Client: What surface does this minibinder cover on its target, large ribosomal subunit protein uL6?

Consultant: It covers a patch of beta strands and neighboring loops, where small hydrophobic side chains lie among polar and charged ones. All the structures and binding outcomes here come from computation rather than measurement.

Client: The target sequence is: MSRIGKRPIPLPKNVTLTLDGQQVTVKGPKGQLSRVFPPEVNVVQEGEAIVVKRRDDSRPAKERHGLCRTLLANMVEGVSQGFTKKLEIQGVGYRAQLQGKTLVLSMGYSHPVEIVPPEGITLEIEDNQGKKVQQGTIVLVSGIDKELVGNTSARIRAVRPPEPYKGKGIRYMGEFVRRKVGKTGKK

The starting binder, 69 residues long, is: SIFEILKEILENGDFSLEELQKISDGLLQLSFEAYKKNKGKEMTEYQKNIGALMKIVIEKIEEKQEEQQ

Here is the predicted structure of the unmutated complex.
Amino acid sequence: MSRIGKRPIPLPKNVTLTLDGQQVTVKGPKGQLSRVFPPEVNVVQEGEAIVVKRRDDSRPAKERHGLCRTLLANMVEGVSQGFTKKLEIQGVGYRAQLQGKTLVLSMGYSHPVEIVPPEGITLEIEDNQGKKVQQGTIVLVSGIDKELVGNTSARIRAVRPPEPYKGKGIRYMGEFVRRKVGKTGKK
Amino acid sequence: SIFEILKEILENGDFSLEELQKISDGLLQLSFEAYKKNKGKEMTEYQKNIGALMKIVIEKIEEKQEEQQ
């Protein structure tokens, strides 16, 4: 019942698809990605689009069809446009600093926390005007691999997730944080 | 020691929110600079002391912000 799996994936002119058995490689202006797809699906190029076809109508093939189509669409988008996630640091005295390529976070712990970007990930910091800076509260995670961008962003957020009273911590830009009342009783 | 004196001053002093924010910013810069110089090594007493002072200042800033709410 996956409607996503049936939709063709537009192939931009600057993206090249290479098929070698079940190994699918996409190459674009921002790089290339490669992945081995499960035997329940078959990837074909039909003109200026890519179609993910089911091998048969079995339940494993139907379930994998939609996931594989989404994965391949992400690969095409990644190598052509790239992915960026923005994170926002909230809290008195909380800051991020770039030391080389490494992100250093001062988040109220007894020591700073270091995040070394994995290969294919770029970490950057912006001010409130969108200018790239070496220290601030807005962190950008960029790369061509959507899963790696997401996982790296989640790693950074997990250093200090937003707390429900003052919203202190690291959140995704635009993330709703459920807020509680009842800060009394401290002592 | 000088850090114990600073700790007592911050704990017992009556600072404005603006003064506390300036102190916090200064301590933050010292923390980042010390981390950069000592990368890959155990935390020094200086780094631990900066962290302790930052904790005190942050708590006082939060208390003053709550008083103004």

The first round makes S31I in the binder's second helix, where serine only grazes target P112. What happens?

Consultant: The predicted effect is positive, so this becomes the baseline, the design that further edits build on. I31 rests against target P112, and binder M54 settles against target G93. The larger, nonpolar isoleucine probably covers the proline ring better than serine can.

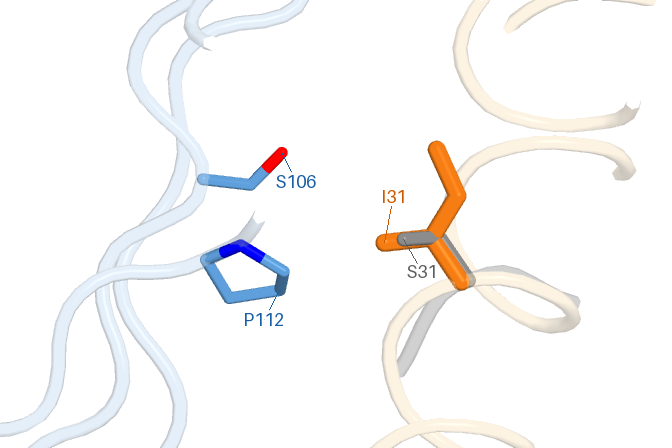
S31I beside target S106 and P112, with the old side chain gray, the new one orange and target residues blue. Each close-up shows one of several predicted models, with close polar atoms joined by dashes; some don't hold up in repeat predictions, and the text doesn't count them.

Client: Next come S24L, Q29N and K41P. In the second helix, S24 brushes target G93 and Q29 hydrogen bonds to target Q135. Loop residue K41 has no lasting contact.

Consultant: This variant is predicted to bind more tightly, and all three edits stay. L24 lies against target G93, N29 keeps the hydrogen bond, and P41 has no steady partner. Binder D25 gains a salt bridge to target R95 and binder F32 reaches target A96, while binder M54 loses its packing. Leucine may help by covering the backbone that glycine leaves exposed, though its share cannot be separated.

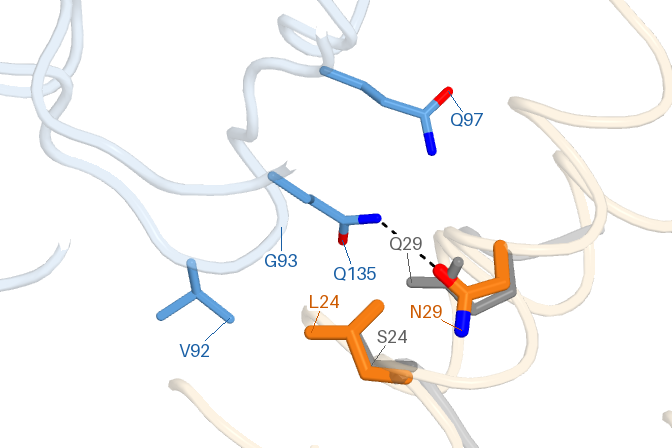
S24L and Q29N with target V92, G93, Q97 and Q135.

Client: What about L28M? That second-helix leucine sits against target R95.

Consultant: It is predicted to weaken binding, so leucine stays. M28 touches both R95 and G93 on the target, but binder L24 loses its contact with G93. The longer methionine may simply be competing with its neighbor for the same spot.

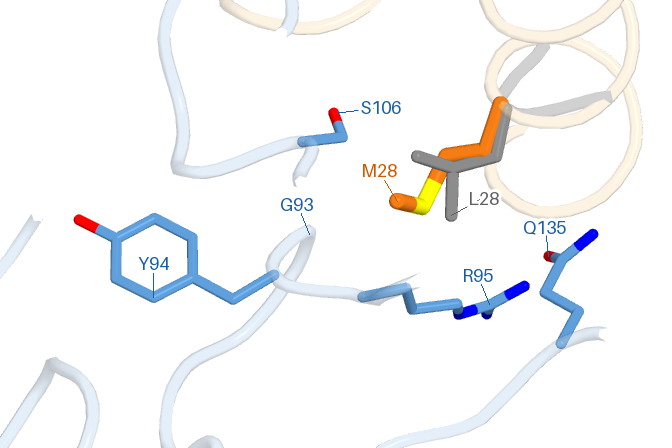
L28M with target G93, Y94, R95, S106 and Q135.

Client: Suppose L28M comes with G51L and I58V in the third helix. L28 contacts target R95, G51 has no steady partner, and I58 covers target V92 and G93.

Consultant: The predicted effect is strongly negative, and the baseline stands. No reliable bound arrangement emerges, so the new contacts are unknown. Putting leucine where glycine has no side chain could crowd the interface, but that edit is not tested alone.

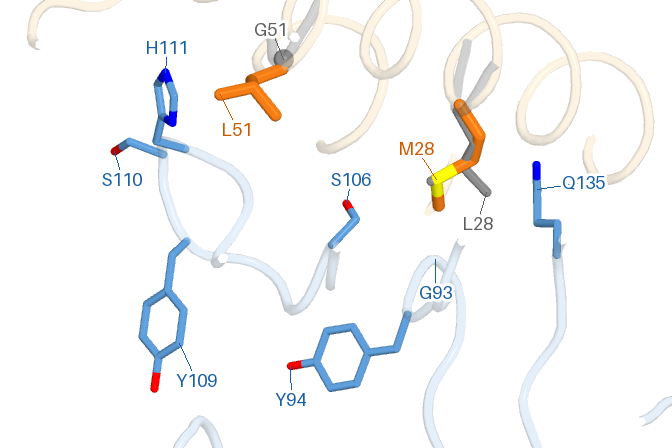
L28M and G51L, laid onto the baseline complex, with target G93, Y94, S106, Y109, S110 and H111.

Client: How about L24S with F32Y? L24 lies on target G93. F32, in the second helix, nestles among target R95, A96, Q97, V104, S106 and Q135, with a backbone hydrogen bond to Q99.

Consultant: This design is predicted to bind far more weakly, and both edits are dropped. Its position on the target is uncertain. Tyrosine's hydroxyl may not fit the close surroundings of the ring, and serine probably gives up the leucine's packing. Either could contribute.

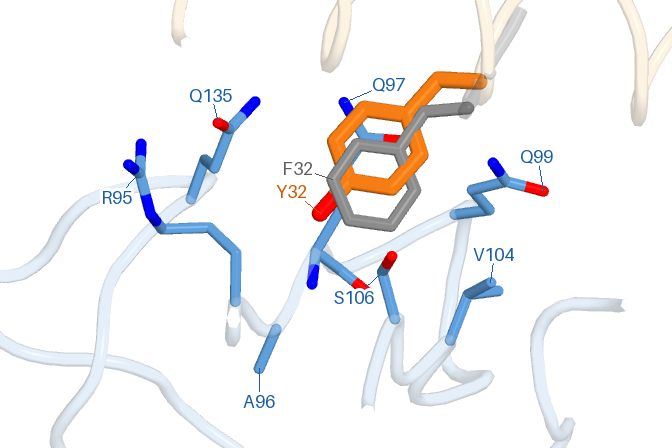
F32Y, overlaid on the baseline complex, among target R95, A96, Q97, Q99, V104, S106 and Q135.

Client: In the third helix, E62 touches target V92 and forms salt bridges with target K166 and K168, while Q65 skims V92. What do E62I and Q65L do?

Consultant: They are predicted to weaken binding greatly, leaving no dependable model of the complex, and neither is kept. Isoleucine cannot pair with the lysines, so lost charge attraction is a plausible cause, although Q65L may share the responsibility.

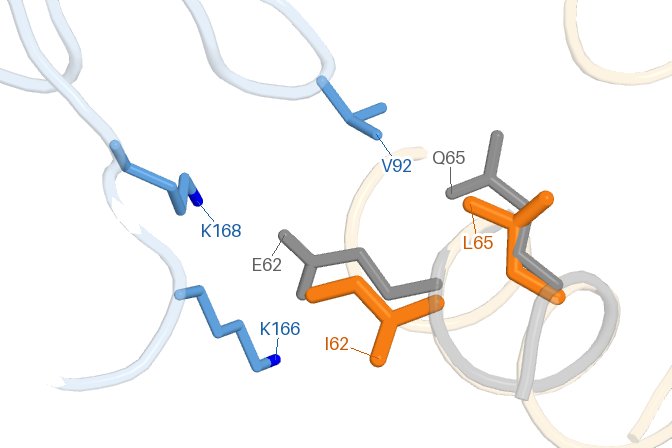
E62I and Q65L, laid onto the baseline complex, with target V92, K166 and K168.

Client: And M54Q? This third-helix methionine has only glancing contact with target G93 and S106.

Consultant: Predicted binding is essentially unchanged, so the baseline keeps M54. Glutamine grazes the same residues, which suggests that neither side chain contributes much in this setting.

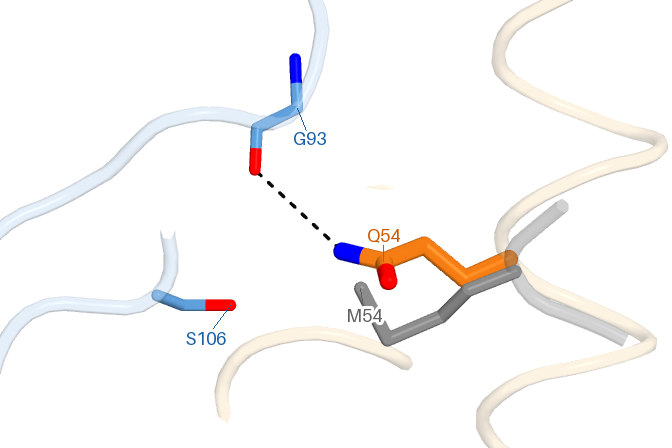
M54Q beside target G93 and S106.

Client: The next round combines Y35H, K39P and I58V. Y35, in the second helix, touches target V104, H111 and P112 and hydrogen bonds to target E114. Loop residue K39 forms a salt bridge with that glutamate, and I58 covers target V92 and G93.

Consultant: Together they are predicted to strengthen binding, and all enter the baseline. H35 keeps the hydrogen bond and lies against target V104, P112 and E114. P39 only brushes E114, and V58 retains V92. With a salt bridge gone, the contacts do not readily explain the gain. Proline might steady the loop, but no edit can be credited alone.

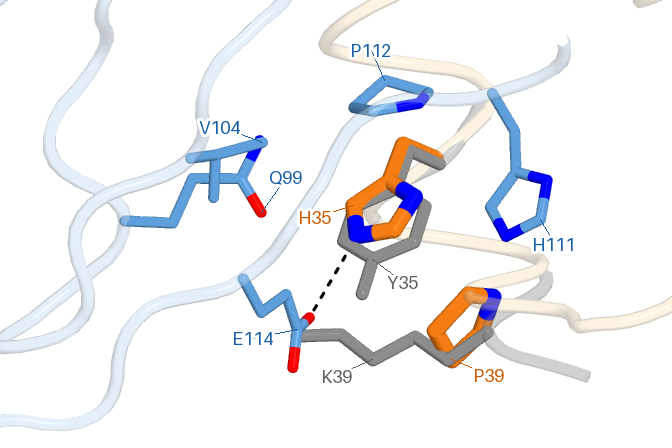
Y35H and K39P with target Q99, V104, H111, P112 and E114.

Client: What follows from L28H, F32E and P41L? L28 leans on target R95, F32 occupies its site on the strands, and P41 now lightly touches target H111.

Consultant: The predicted effect is large and negative, so the baseline is retained. The binder cannot be placed with confidence. Swapping two hydrophobic interface residues for polar ones probably sacrifices packing, and burying glutamate would carry the cost of stripping water from a charge.

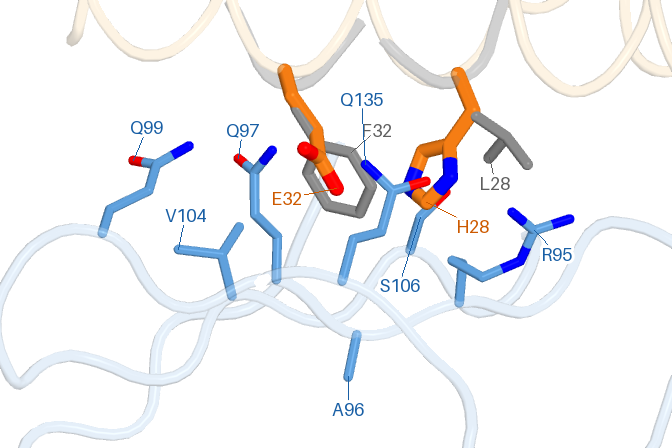
F32E and L28H, superimposed on the baseline complex, with target R95, A96, Q97, V104, S106 and Q135.

Client: Now M54Q returns alongside I2M. I2, in the first helix, has no regular target contact, and M54 still skims target G93 and S106.

Consultant: The resulting design is predicted to bind more tightly, and both edits carry forward. Q54 now hydrogen bonds to the backbone of target G93, while M2 has no steady partner. That bond is a plausible contributor, but M54Q alone is neutral on the earlier baseline, so I2M or the intervening edits may matter too.

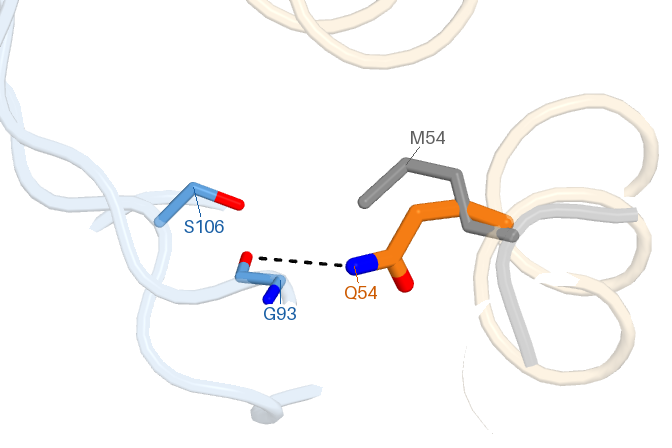
M54Q with target G93 and S106.

Client: What of L24V with E62R? L24 rests on target G93, and E62 touches target V92 while pairing with target K168.

Consultant: The pair is predicted to weaken binding sharply and is discarded. There is no trustworthy complex to inspect. Arginine would bring positive charge toward the target's lysines, and valine may be too short to reach G93, so both are suspects.

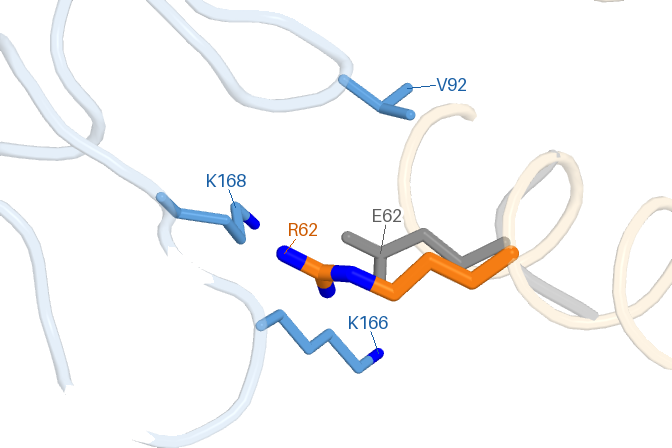
E62R, overlaid on the baseline complex, with target V92, K166 and K168.

Client: What does L28F do, replacing the leucine that lies against target R95?

Consultant: The predicted effect is about neutral, and L28 remains. Phenylalanine spreads across target G93, Y94, R95 and S106. Binder L24 shifts from target G93 to V92, and binder V58 picks up G93. The broader contact brings no clear benefit, perhaps because the rearrangement offsets it.

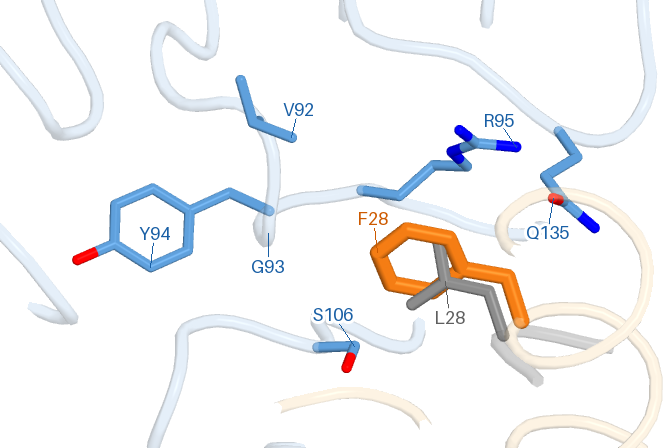
L28F with target V92, G93, Y94, R95, S106 and Q135.

Client: And L28N, at that same contact with target R95?

Consultant: With asparagine, the design is predicted to bind much more weakly and has no well-defined placement, so leucine stays. This lone edit suggests that the position needs a nonpolar surface, probably to cover the hydrocarbon stretch of the arginine side chain. Given the result with methionine, shape seems to count as well.

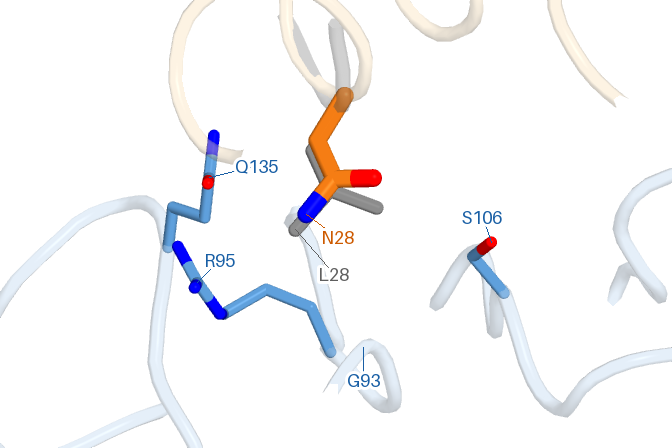
L28N, laid onto the baseline complex, with target G93, R95, S106 and Q135.

Client: Take D25E, F32W and K36E, all in the second helix. D25 pairs with target R95, F32 sits in its strand site, and K36 leans on target Q99.

Consultant: Their predicted effect is strongly negative, and none is adopted. No convincing bound structure appears. Tryptophan may be too bulky for the phenylalanine's site, though lengthening the acid at 25 or reversing the charge at 36 could also hurt.

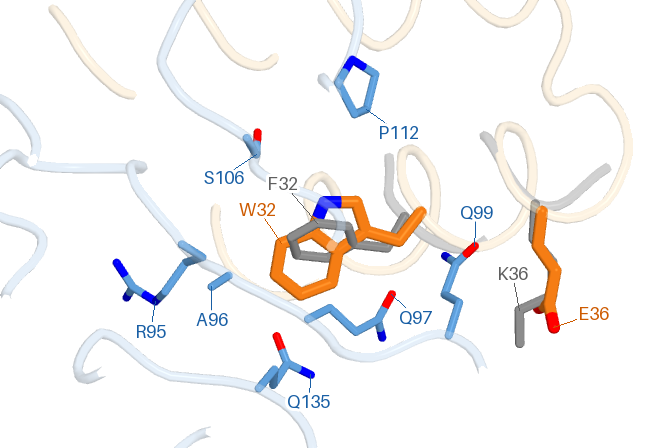
F32W and K36E with target R95, A96, Q97, Q99, S106, P112 and Q135.

Client: What happens with P41Y? The proline sits in the binder's loop and just grazes target H111.

Consultant: Predicted binding stays about the same, and the baseline keeps P41. Tyrosine also makes only slight contact with target H111. This position probably lies too near the edge of the interface for a larger ring to add much.

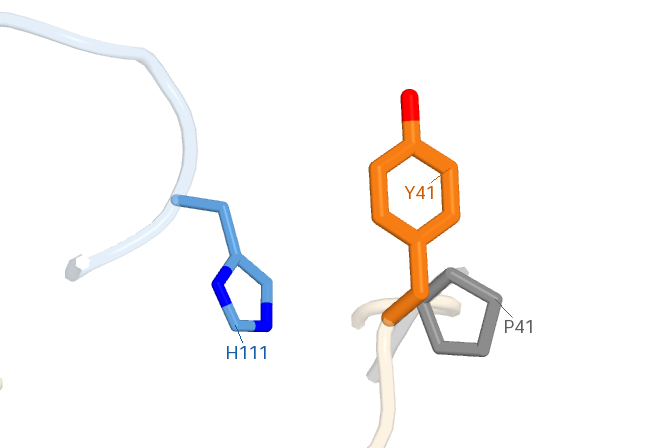
P41Y beside target H111.

Client: How do M43H and I61K fare? Loop residue M43 lies against target S110 and H111, and I61 in the third helix meets target V92.

Consultant: This variant is predicted to bind far more weakly, so the baseline holds. H43 keeps those contacts and adds a hydrogen bond to the backbone of target S110, and K61 still meets V92, but binder E66 loses its salt bridge to target K166. A lysine beside hydrophobic valine and near the target's own lysines may be unfavorable, though histidine could also contribute.

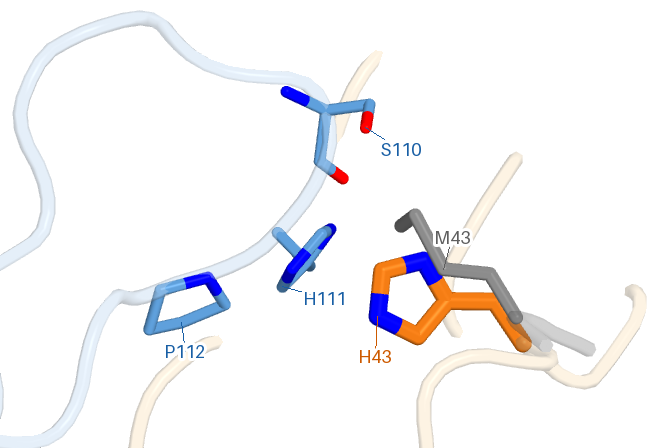
M43H with target S110, H111 and P112.

Client: Which design is best overall?

Consultant: It is the baseline from round ten, carrying I2M, S24L, Q29N, S31I, Y35H, K39P, K41P, M54Q and I58V. It is predicted to bind far more tightly than the starting design, and its interface is modelled with confidence. Its sequence is: SMFEILKEILENGDFSLEELQKILDGLLNLIFEAHKKNPGPEMTEYQKNIGALQKIVVEKIEEKQEEQQ

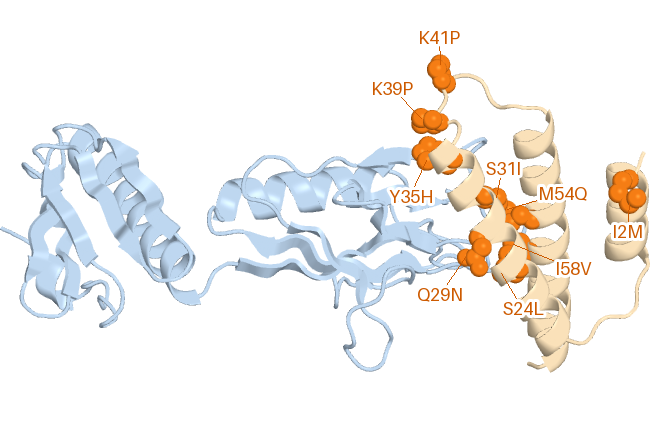
The whole final complex, with the target pale blue, the binder pale orange and the side chains that differ from the start as orange spheres.

Client: So what does this target want from a binder?

Consultant: The predictions favor a hydrophobic face on the second helix, with F32 on the strands, L28 against target R95 and L24 over target G93. Isoleucine at 31 improves on serine as a lone edit. Phenylalanine is tolerated at 28, whereas methionine and especially asparagine are disfavored. Every variant replacing F32 is predicted to bind far more weakly, though each carries other edits too.

Around that face, the favored design pairs binder D25 with target R95 and forms hydrogen bonds from N29 to target Q135, H35 to target E114 and Q54 to the backbone of target G93. Binder K36 rests on target Q99, and M43 on target S110 and H111. On the third helix, the predictions favor nonpolar side chains at 58 and 61 against target V92, and glutamates at 62 and 66 facing target K168 and K166. With the caution that the evidence comes from combined edits, they argue against shortening L24, adding bulk at G51, removing the acid at 62 or placing positive charge at 61 or 62.